# Nanobody mutations against a Streptosporangiales DUF3168 domain-containing protein

Target: MGSAAAPWPDIEELLLHVLADLTTGTVVTVTPPDLQQHLPVIRVRRLGGSDNRVSDTARVDVDVYAATRAEAHALGEAVRQRLLVAPHVVAGPSGGVIDRVVTEVAPHSVTHPDPGTRRVTATYRTTARRSTSR

Starting nanobody, numbered sequentially: QVQLQESGGGLVQAGGSLRLSCAASGSIFRISEMGWYRQAPGKLRELVAAIARDGSANYADSVKGRFTISRDNAKNTVYLQMNSLKAEDTAVYYCNAFSRNRGGMVLYWGQGTQVTVSS

Computed backbone of the complex, before any changes:
Amino acid sequence: MGSAAAPWPDIEELLLHVLADLTTGTVVTVTPPDLQQHLPVIRVRRLGGSDNRVSDTARVDVDVYAATRAEAHALGEAVRQRLLVAPHVVAGPSGGVIDRVVTEVAPHSVTHPDPGTRRVTATYRTTARRSTSR
Amino acid sequence: QVQLQESGGGLVQAGGSLRLSCAASGSIFRISEMGWYRQAPGKLRELVAAIARDGSANYADSVKGRFTISRDNAKNTVYLQMNSLKAEDTAVYYCNAFSRNRGGMVLYWGQGTQVTVSS
Repeated sequence: MGSAAAPWPDIEELLLHVLADLTTGTVVTVTPPDLQQHLPVIRVRRLGGSDNRVSDTARVDVDVYAATRAEAHALGEAVRQRLLVAPHVVAGPSGGVIDRVVTEVAPHSVTHPDPGTRRVTATYRTTARRSTSR
Repeated sequence: QVQLQESGGGLVQAGGSLRLSCAASGSIFRISEMGWYRQAPGKLRELVAAIARDGSANYADSVKGRFTISRDNAKNTVYLQMNSLKAEDTAVYYCNAFSRNRGGMVLYWGQGTQVTVSS
């Protein structure tokens, strides 16, 4: 009969799928060491969260790295606008449903050590379900 | 590192069919999913179809019943069979791959192949 419950979906993986078409660059969970050569980059990082047996609630940082301030802010806002149009259904082995996204910290510039790279960050609270229905 | 090479695009009449191919090379063992996206002029890139290593697939509503994604694991190649093509299917079609490793997840893109559907 297998496990008593399916694992919660990997919110970072779900968000990579949801955000994939926002840029011709790449979407990652860890920035590459030669970041300037890969711009623009969207990075998704889970900070923590909780669950209530039905839903997994996660706090997630989404960072945008770009060559210019304008590009970084435009892409950061595009991420916010994409995420606020919930729900997002992701099919396949990494599948799940993101039912709700709330902006906790709106997109804003942060200092990045490399002066050739502009960074915009935002924090979201996401609610996702297990893909247990058939 | 993963490299993706698309082929099979071209000009086709409405109602016709076309098959796209995407060959993956490099560190292909870590690929968990491959897919096709498309981008028409002046529009955002959108998902068309995706397929996981186990063969499970998903499709955009606009192409369900007309397009079929499949994979040949021996050749590390995914295919998109496009039937009953319409003018609104005209776009550059991009292959992508999601790769997982201990250091995280990375999305790779191919260079794209043009599909033009004429009336």

All structures and effects described here come from computation rather than experiment.

## Trial 1: p.Arg30Thr + p.Asn58Tyr

What do threonine in the binder's CDR1 and tyrosine in its CDR2 do?

Prediction: Affinity is much higher than at the start, making this design the incumbent. Position 30 has no steady target contact before or after, and Tyr58 rests on target Ala91 as asparagine does. The contacts do not explain the gain, and neither mutation can take sole credit.

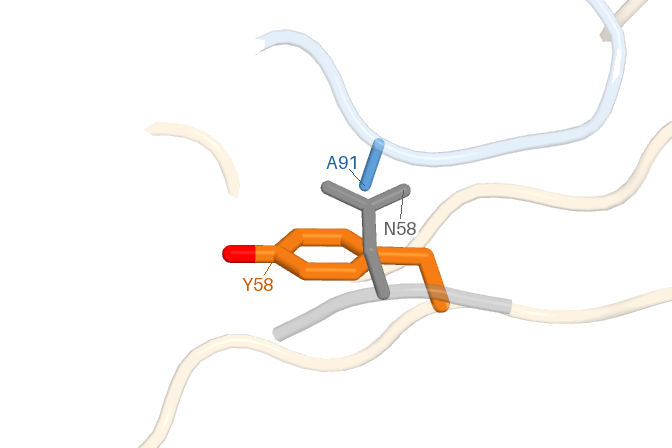
Binder p.Asn58Tyr, with the old side chain gray, the new one orange and target Ala91 blue. Here and below, any dashes link polar atoms that lie close in one sampled model; the text goes by what most predictions agree on, which may be fewer bonds.

## Trial 2: p.Val106Ile

Does one extra carbon in CDR3 matter?

Prediction: Affinity is higher, and the mutation is kept. Valine touches target Val28, while isoleucine also reaches Thr26 on the same strand, plausibly covering more nonpolar surface.

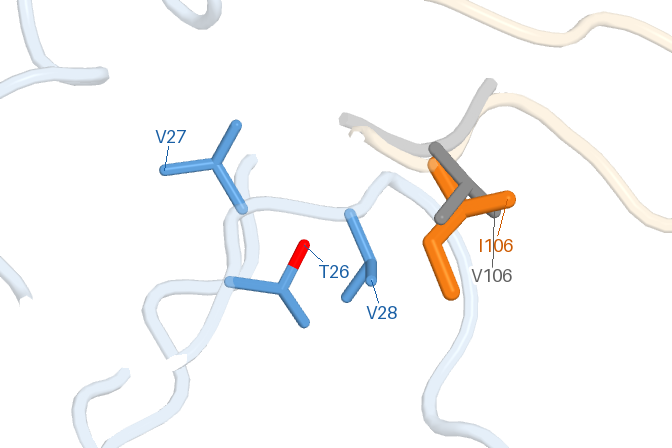
Binder p.Val106Ile with target Thr26, Val27 and Val28.

## Trial 3: p.Met105His

How does histidine compare with methionine in CDR3?

Prediction: Affinity is much lower, so methionine stays. Histidine keeps the hydrogen bonds to target Thr29 and contact with Leu16, but packs against Thr29 instead of Glu13. Binder Arg100 loses its salt bridge to target Asp10, and binder Ile106 leaves target Thr26. A polar ring may fit less readily than a flexible chain.

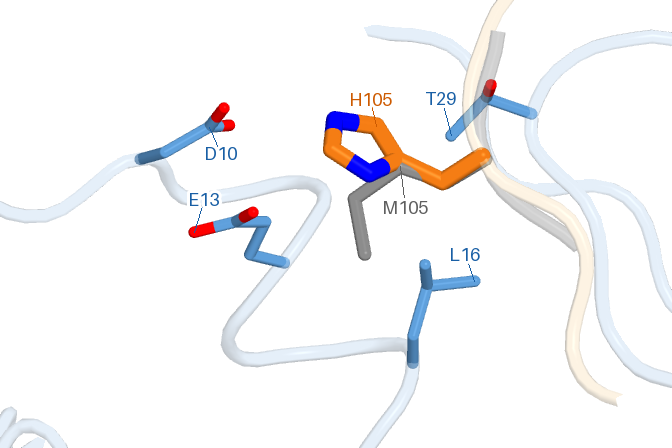
Binder p.Met105His with target Asp10, Glu13, Leu16 and Thr29.

## Trial 4: p.Ile106Phe

What follows from an aromatic ring at this CDR3 position?

Prediction: The ring gives lower affinity, and isoleucine remains. Phenylalanine touches target Val28 but not Thr26. Among other shifts, binder Glu33 stops packing against target His17, suggesting that the added bulk disturbs the wider fit.

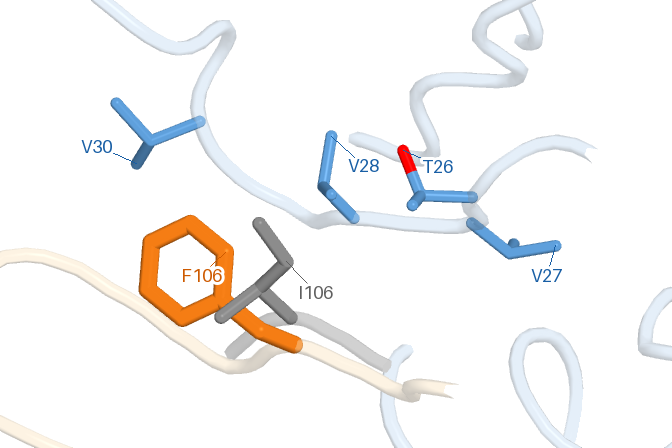
Binder p.Ile106Phe with target Thr26, Val27, Val28 and Val30.

## Trial 5: p.Ala57Thr + p.Arg102Glu

What happens when a CDR2 threonine accompanies a CDR3 charge reversal?

Prediction: Affinity is higher, and both mutations join the incumbent. Thr57 grazes target Pro93, whereas alanine has no steady contact. Neither residue at position 102 engages the target consistently, so direct contacts explain little of the gain.

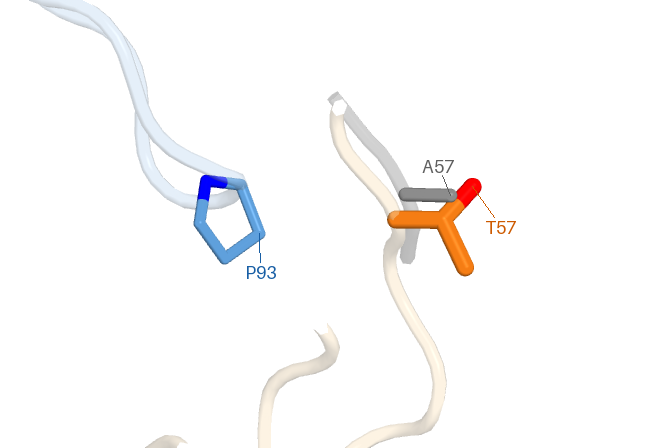
Binder p.Ala57Thr with target Pro93.

## Trial 6: p.Tyr58Leu

How does leucine compare with tyrosine in CDR2?

Prediction: Affinity is essentially unchanged, and tyrosine stays. Leucine keeps tyrosine's current contacts with target loop residues Gly92 and Pro93 and adds Val90, while binder Ile106 loses target Thr26. The aromatic ring appears dispensable.

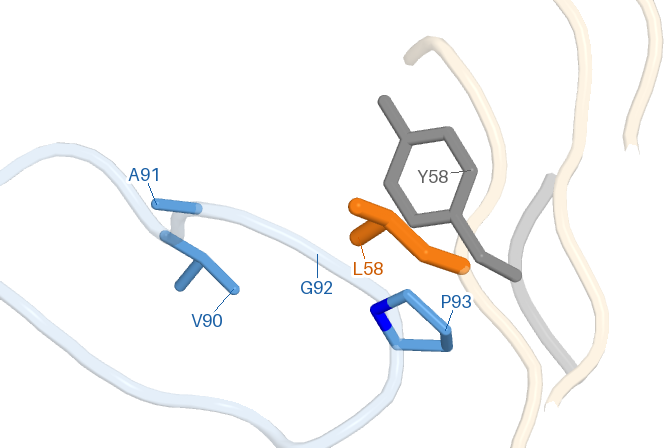
Binder p.Tyr58Leu with target Val90, Ala91, Gly92 and Pro93.

## Trial 7: p.Leu107Tyr

What does exchanging a CDR3 leucine for tyrosine do?

Prediction: Much lower affinity leaves the incumbent in place. The backbone hydrogen bonds to target Thr26 and Val27 persist, but packing shifts from target Ala20 and Val27 to Ala20 and His17. Binder Glu33 loses its hydrogen bond and packing with that histidine, so the larger ring may crowd the target helix.

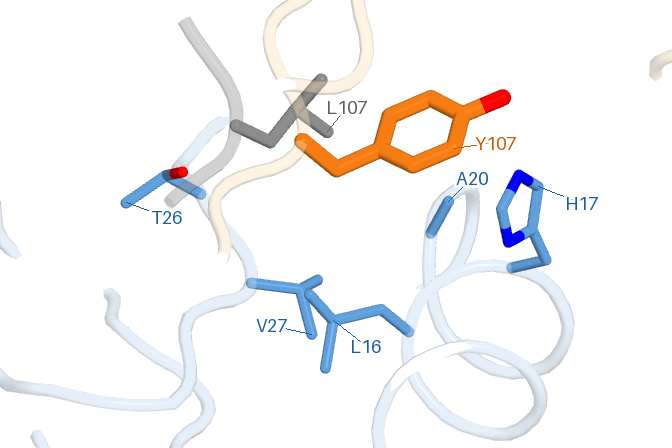
Binder p.Leu107Tyr with target Leu16, His17, Ala20, Thr26 and Val27.

## Trial 8: p.Tyr58Met + p.Gly103Ser

What comes of methionine in CDR2 and serine in CDR3?

Prediction: Affinity stays about level, and neither mutation is kept. Like leucine, Met58 adds target Val90 to the Gly92 and Pro93 contacts. Position 103 only brushes target Val30, whether glycine or serine.

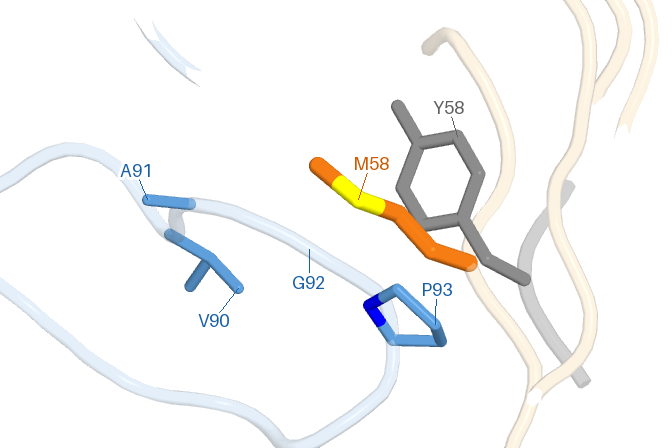
Binder p.Tyr58Met with target Val90, Ala91, Gly92 and Pro93.

## Trial 9: p.Met105Glu + p.Leu107Ile

How does CDR3 respond to an acid and a leucine isomer?

Prediction: The pair yields much lower affinity and is dropped. Glu105 replaces methionine's packing against target Glu13 with a nearby negative charge, which probably repels it. Ile107 keeps leucine's contacts and adds target Leu16, while binder Trp109 loses its hydrogen bond to target Gly25. Either mutation may contribute.

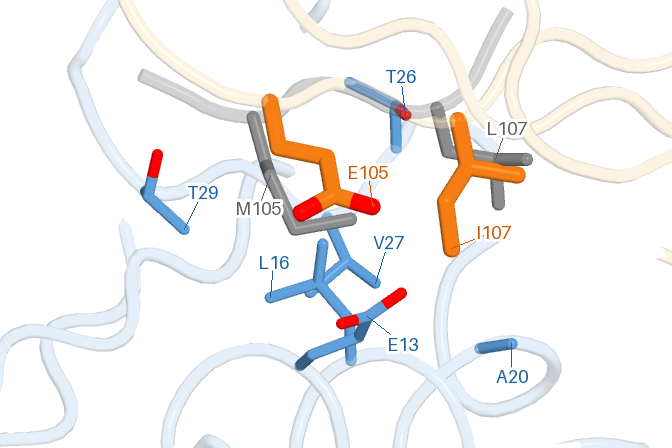
Binder p.Met105Glu + p.Leu107Ile with target Glu13, Leu16, Ala20, Thr26, Val27 and Thr29.

## Trial 10: p.Phe98Asn + p.Leu107Ile

What if that isoleucine comes with a CDR3 asparagine?

Prediction: Affinity is far lower than the incumbent's, and both are discarded. Phe98 lies against target Leu16 and His17, whereas Asn98 hydrogen-bonds to target Glu13. Ile107 shifts onto target Leu16 and His17, losing its backbone hydrogen bonds to the target strand. The new polar contact apparently cannot offset these losses.

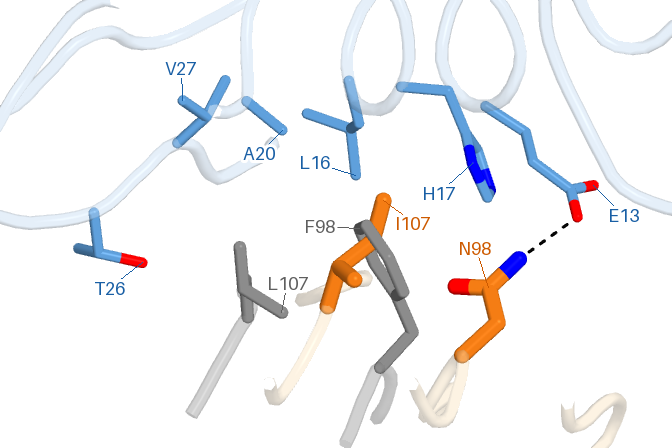
Binder p.Phe98Asn + p.Leu107Ile with target Glu13, Leu16, His17, Ala20, Thr26 and Val27.

## Trial 11: p.Tyr58Asn + p.Phe98Tyr

What results from restoring CDR2's asparagine and adding a hydroxyl in CDR3?

Prediction: The incumbent stands, as affinity is much lower. Both positions keep their packing partners, and Asn58 adds a hydrogen bond to the backbone of target Gly92. However, binder Ile106 and Leu107 lose packing with target Thr26 and Val27, respectively, hinting at a looser fit along the strand.

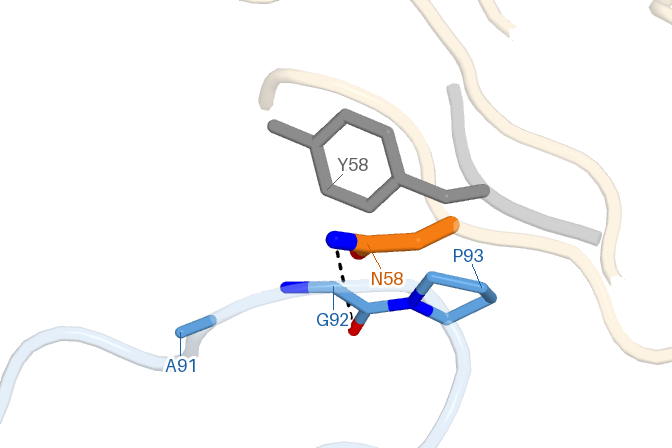
Binder p.Tyr58Asn with target Ala91, Gly92 and Pro93.

## Trial 12: p.Glu33Ala + p.Leu107Ile

How does removing a CDR1 acid combine with isoleucine in CDR3?

Prediction: Affinity is much lower, so neither carries forward. Alanine removes a like charge near target Glu13, but gives up the hydrogen bond to target His17 and packing with His17 and Pro93. Ile107 loses its strand hydrogen bonds and touches only target Leu16. The two effects cannot be separated.

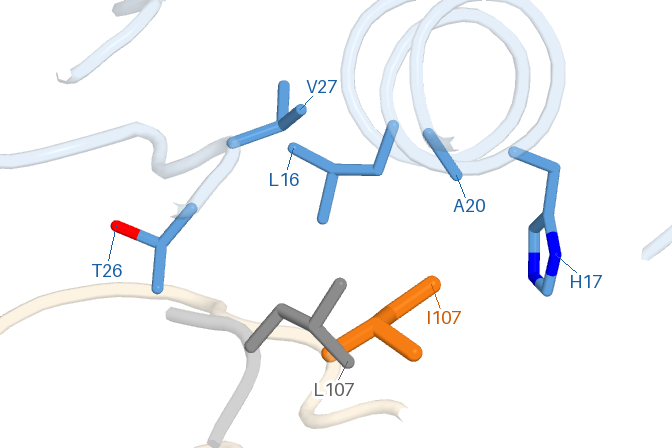
Binder p.Leu107Ile with target Leu16, His17, Ala20, Thr26 and Val27.

## Trial 13: p.Ala52Thr + p.Phe98Tyr

What do new hydroxyl groups in CDR2 and CDR3 change?

Prediction: Affinity comes out lower, and the pair is set aside. Position 52 still touches target Pro93, and position 98 target Leu16 and His17. Binder Tyr58 loses target Gly92 and binder Ile106 loses target Thr26, but these small shifts leave the cause unclear.

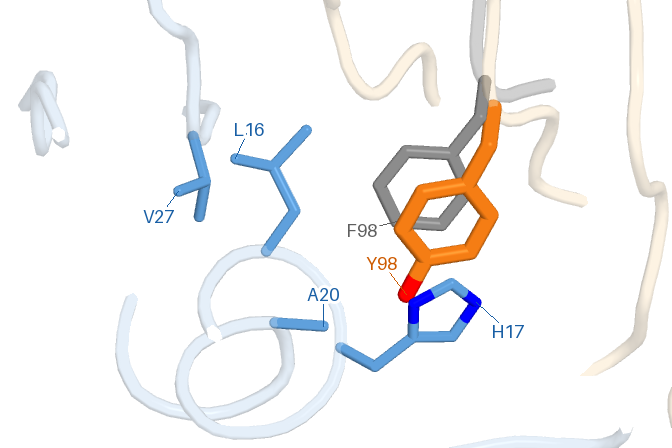
Binder p.Phe98Tyr with target Leu16, His17, Ala20 and Val27.

## Trial 14: p.Ala50Pro + p.Phe98Ile

How do proline in CDR2 and isoleucine in CDR3 fare?

Prediction: With affinity lower, the incumbent remains. Pro50 retains target Pro93, and Ile98 retains target Leu16 and His17, so their contacts do not explain the decline. Proline's backbone constraint or the missing ring could matter.

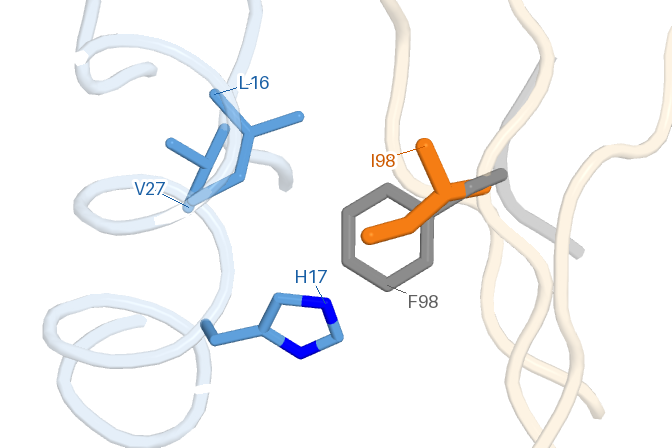
Binder p.Phe98Ile with target Leu16, His17 and Val27.

## Trial 15: p.Phe98Thr + p.Ile106Trp

What if one CDR3 side chain shrinks while another grows?

Prediction: Affinity is far lower, and neither mutation is adopted. Trp106 adds a hydrogen bond to target Thr26 and reaches target Pro32 and His38. Yet Thr98 leaves target His17 and scarcely meets Leu16, while binder Leu107 stops packing against target Val27. The added contacts seem unable to replace those lost.

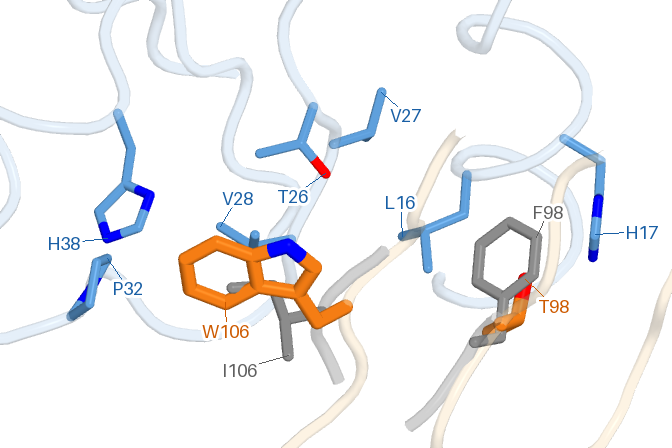
Binder p.Phe98Thr + p.Ile106Trp with target Leu16, His17, Thr26, Val27, Val28, Pro32 and His38.

## Final design: p.Arg30Thr + p.Ala57Thr + p.Asn58Tyr + p.Arg102Glu + p.Val106Ile

The best design, from trial 5, has much higher predicted affinity than the start and a confidently modelled interface.

Final nanobody: QVQLQESGGGLVQAGGSLRLSCAASGSIFTISEMGWYRQAPGKLRELVAAIARDGSTYYADSVKGRFTISRDNAKNTVYLQMNSLKAEDTAVYYCNAFSRNEGGMILYWGQGTQVTVSS

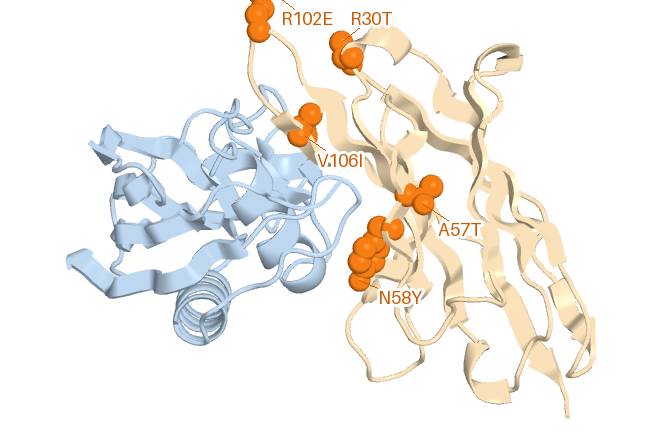
The final complex, with the target pale blue, the binder pale orange and mutated side chains as orange spheres.

## What this target wants from a binder

The predictions favor a CDR3 whose backbone at positions 105 and 107 pairs with the target strand at Thr29 and Val27. Its preferred side chains are hydrophobic: flexible Met105, branched Ile106 and Leu107, and aromatic Phe98 against the target helix, although position 98 is only varied alongside other mutations.

Around this core, the models place binder Glu33 on target His17, binder Arg100 in salt bridges with target Asp10 and Glu13, and framework Trp109 on target Gly25. CDR2 covers target Pro93, with tyrosine, leucine and probably methionine serving similarly at binder position 58.

The predictions disfavor histidine at binder position 105, phenylalanine at 106 and tyrosine at 107. Paired mutations also caution against an acid at 105, isoleucine at 107, and replacing Glu33 or Phe98.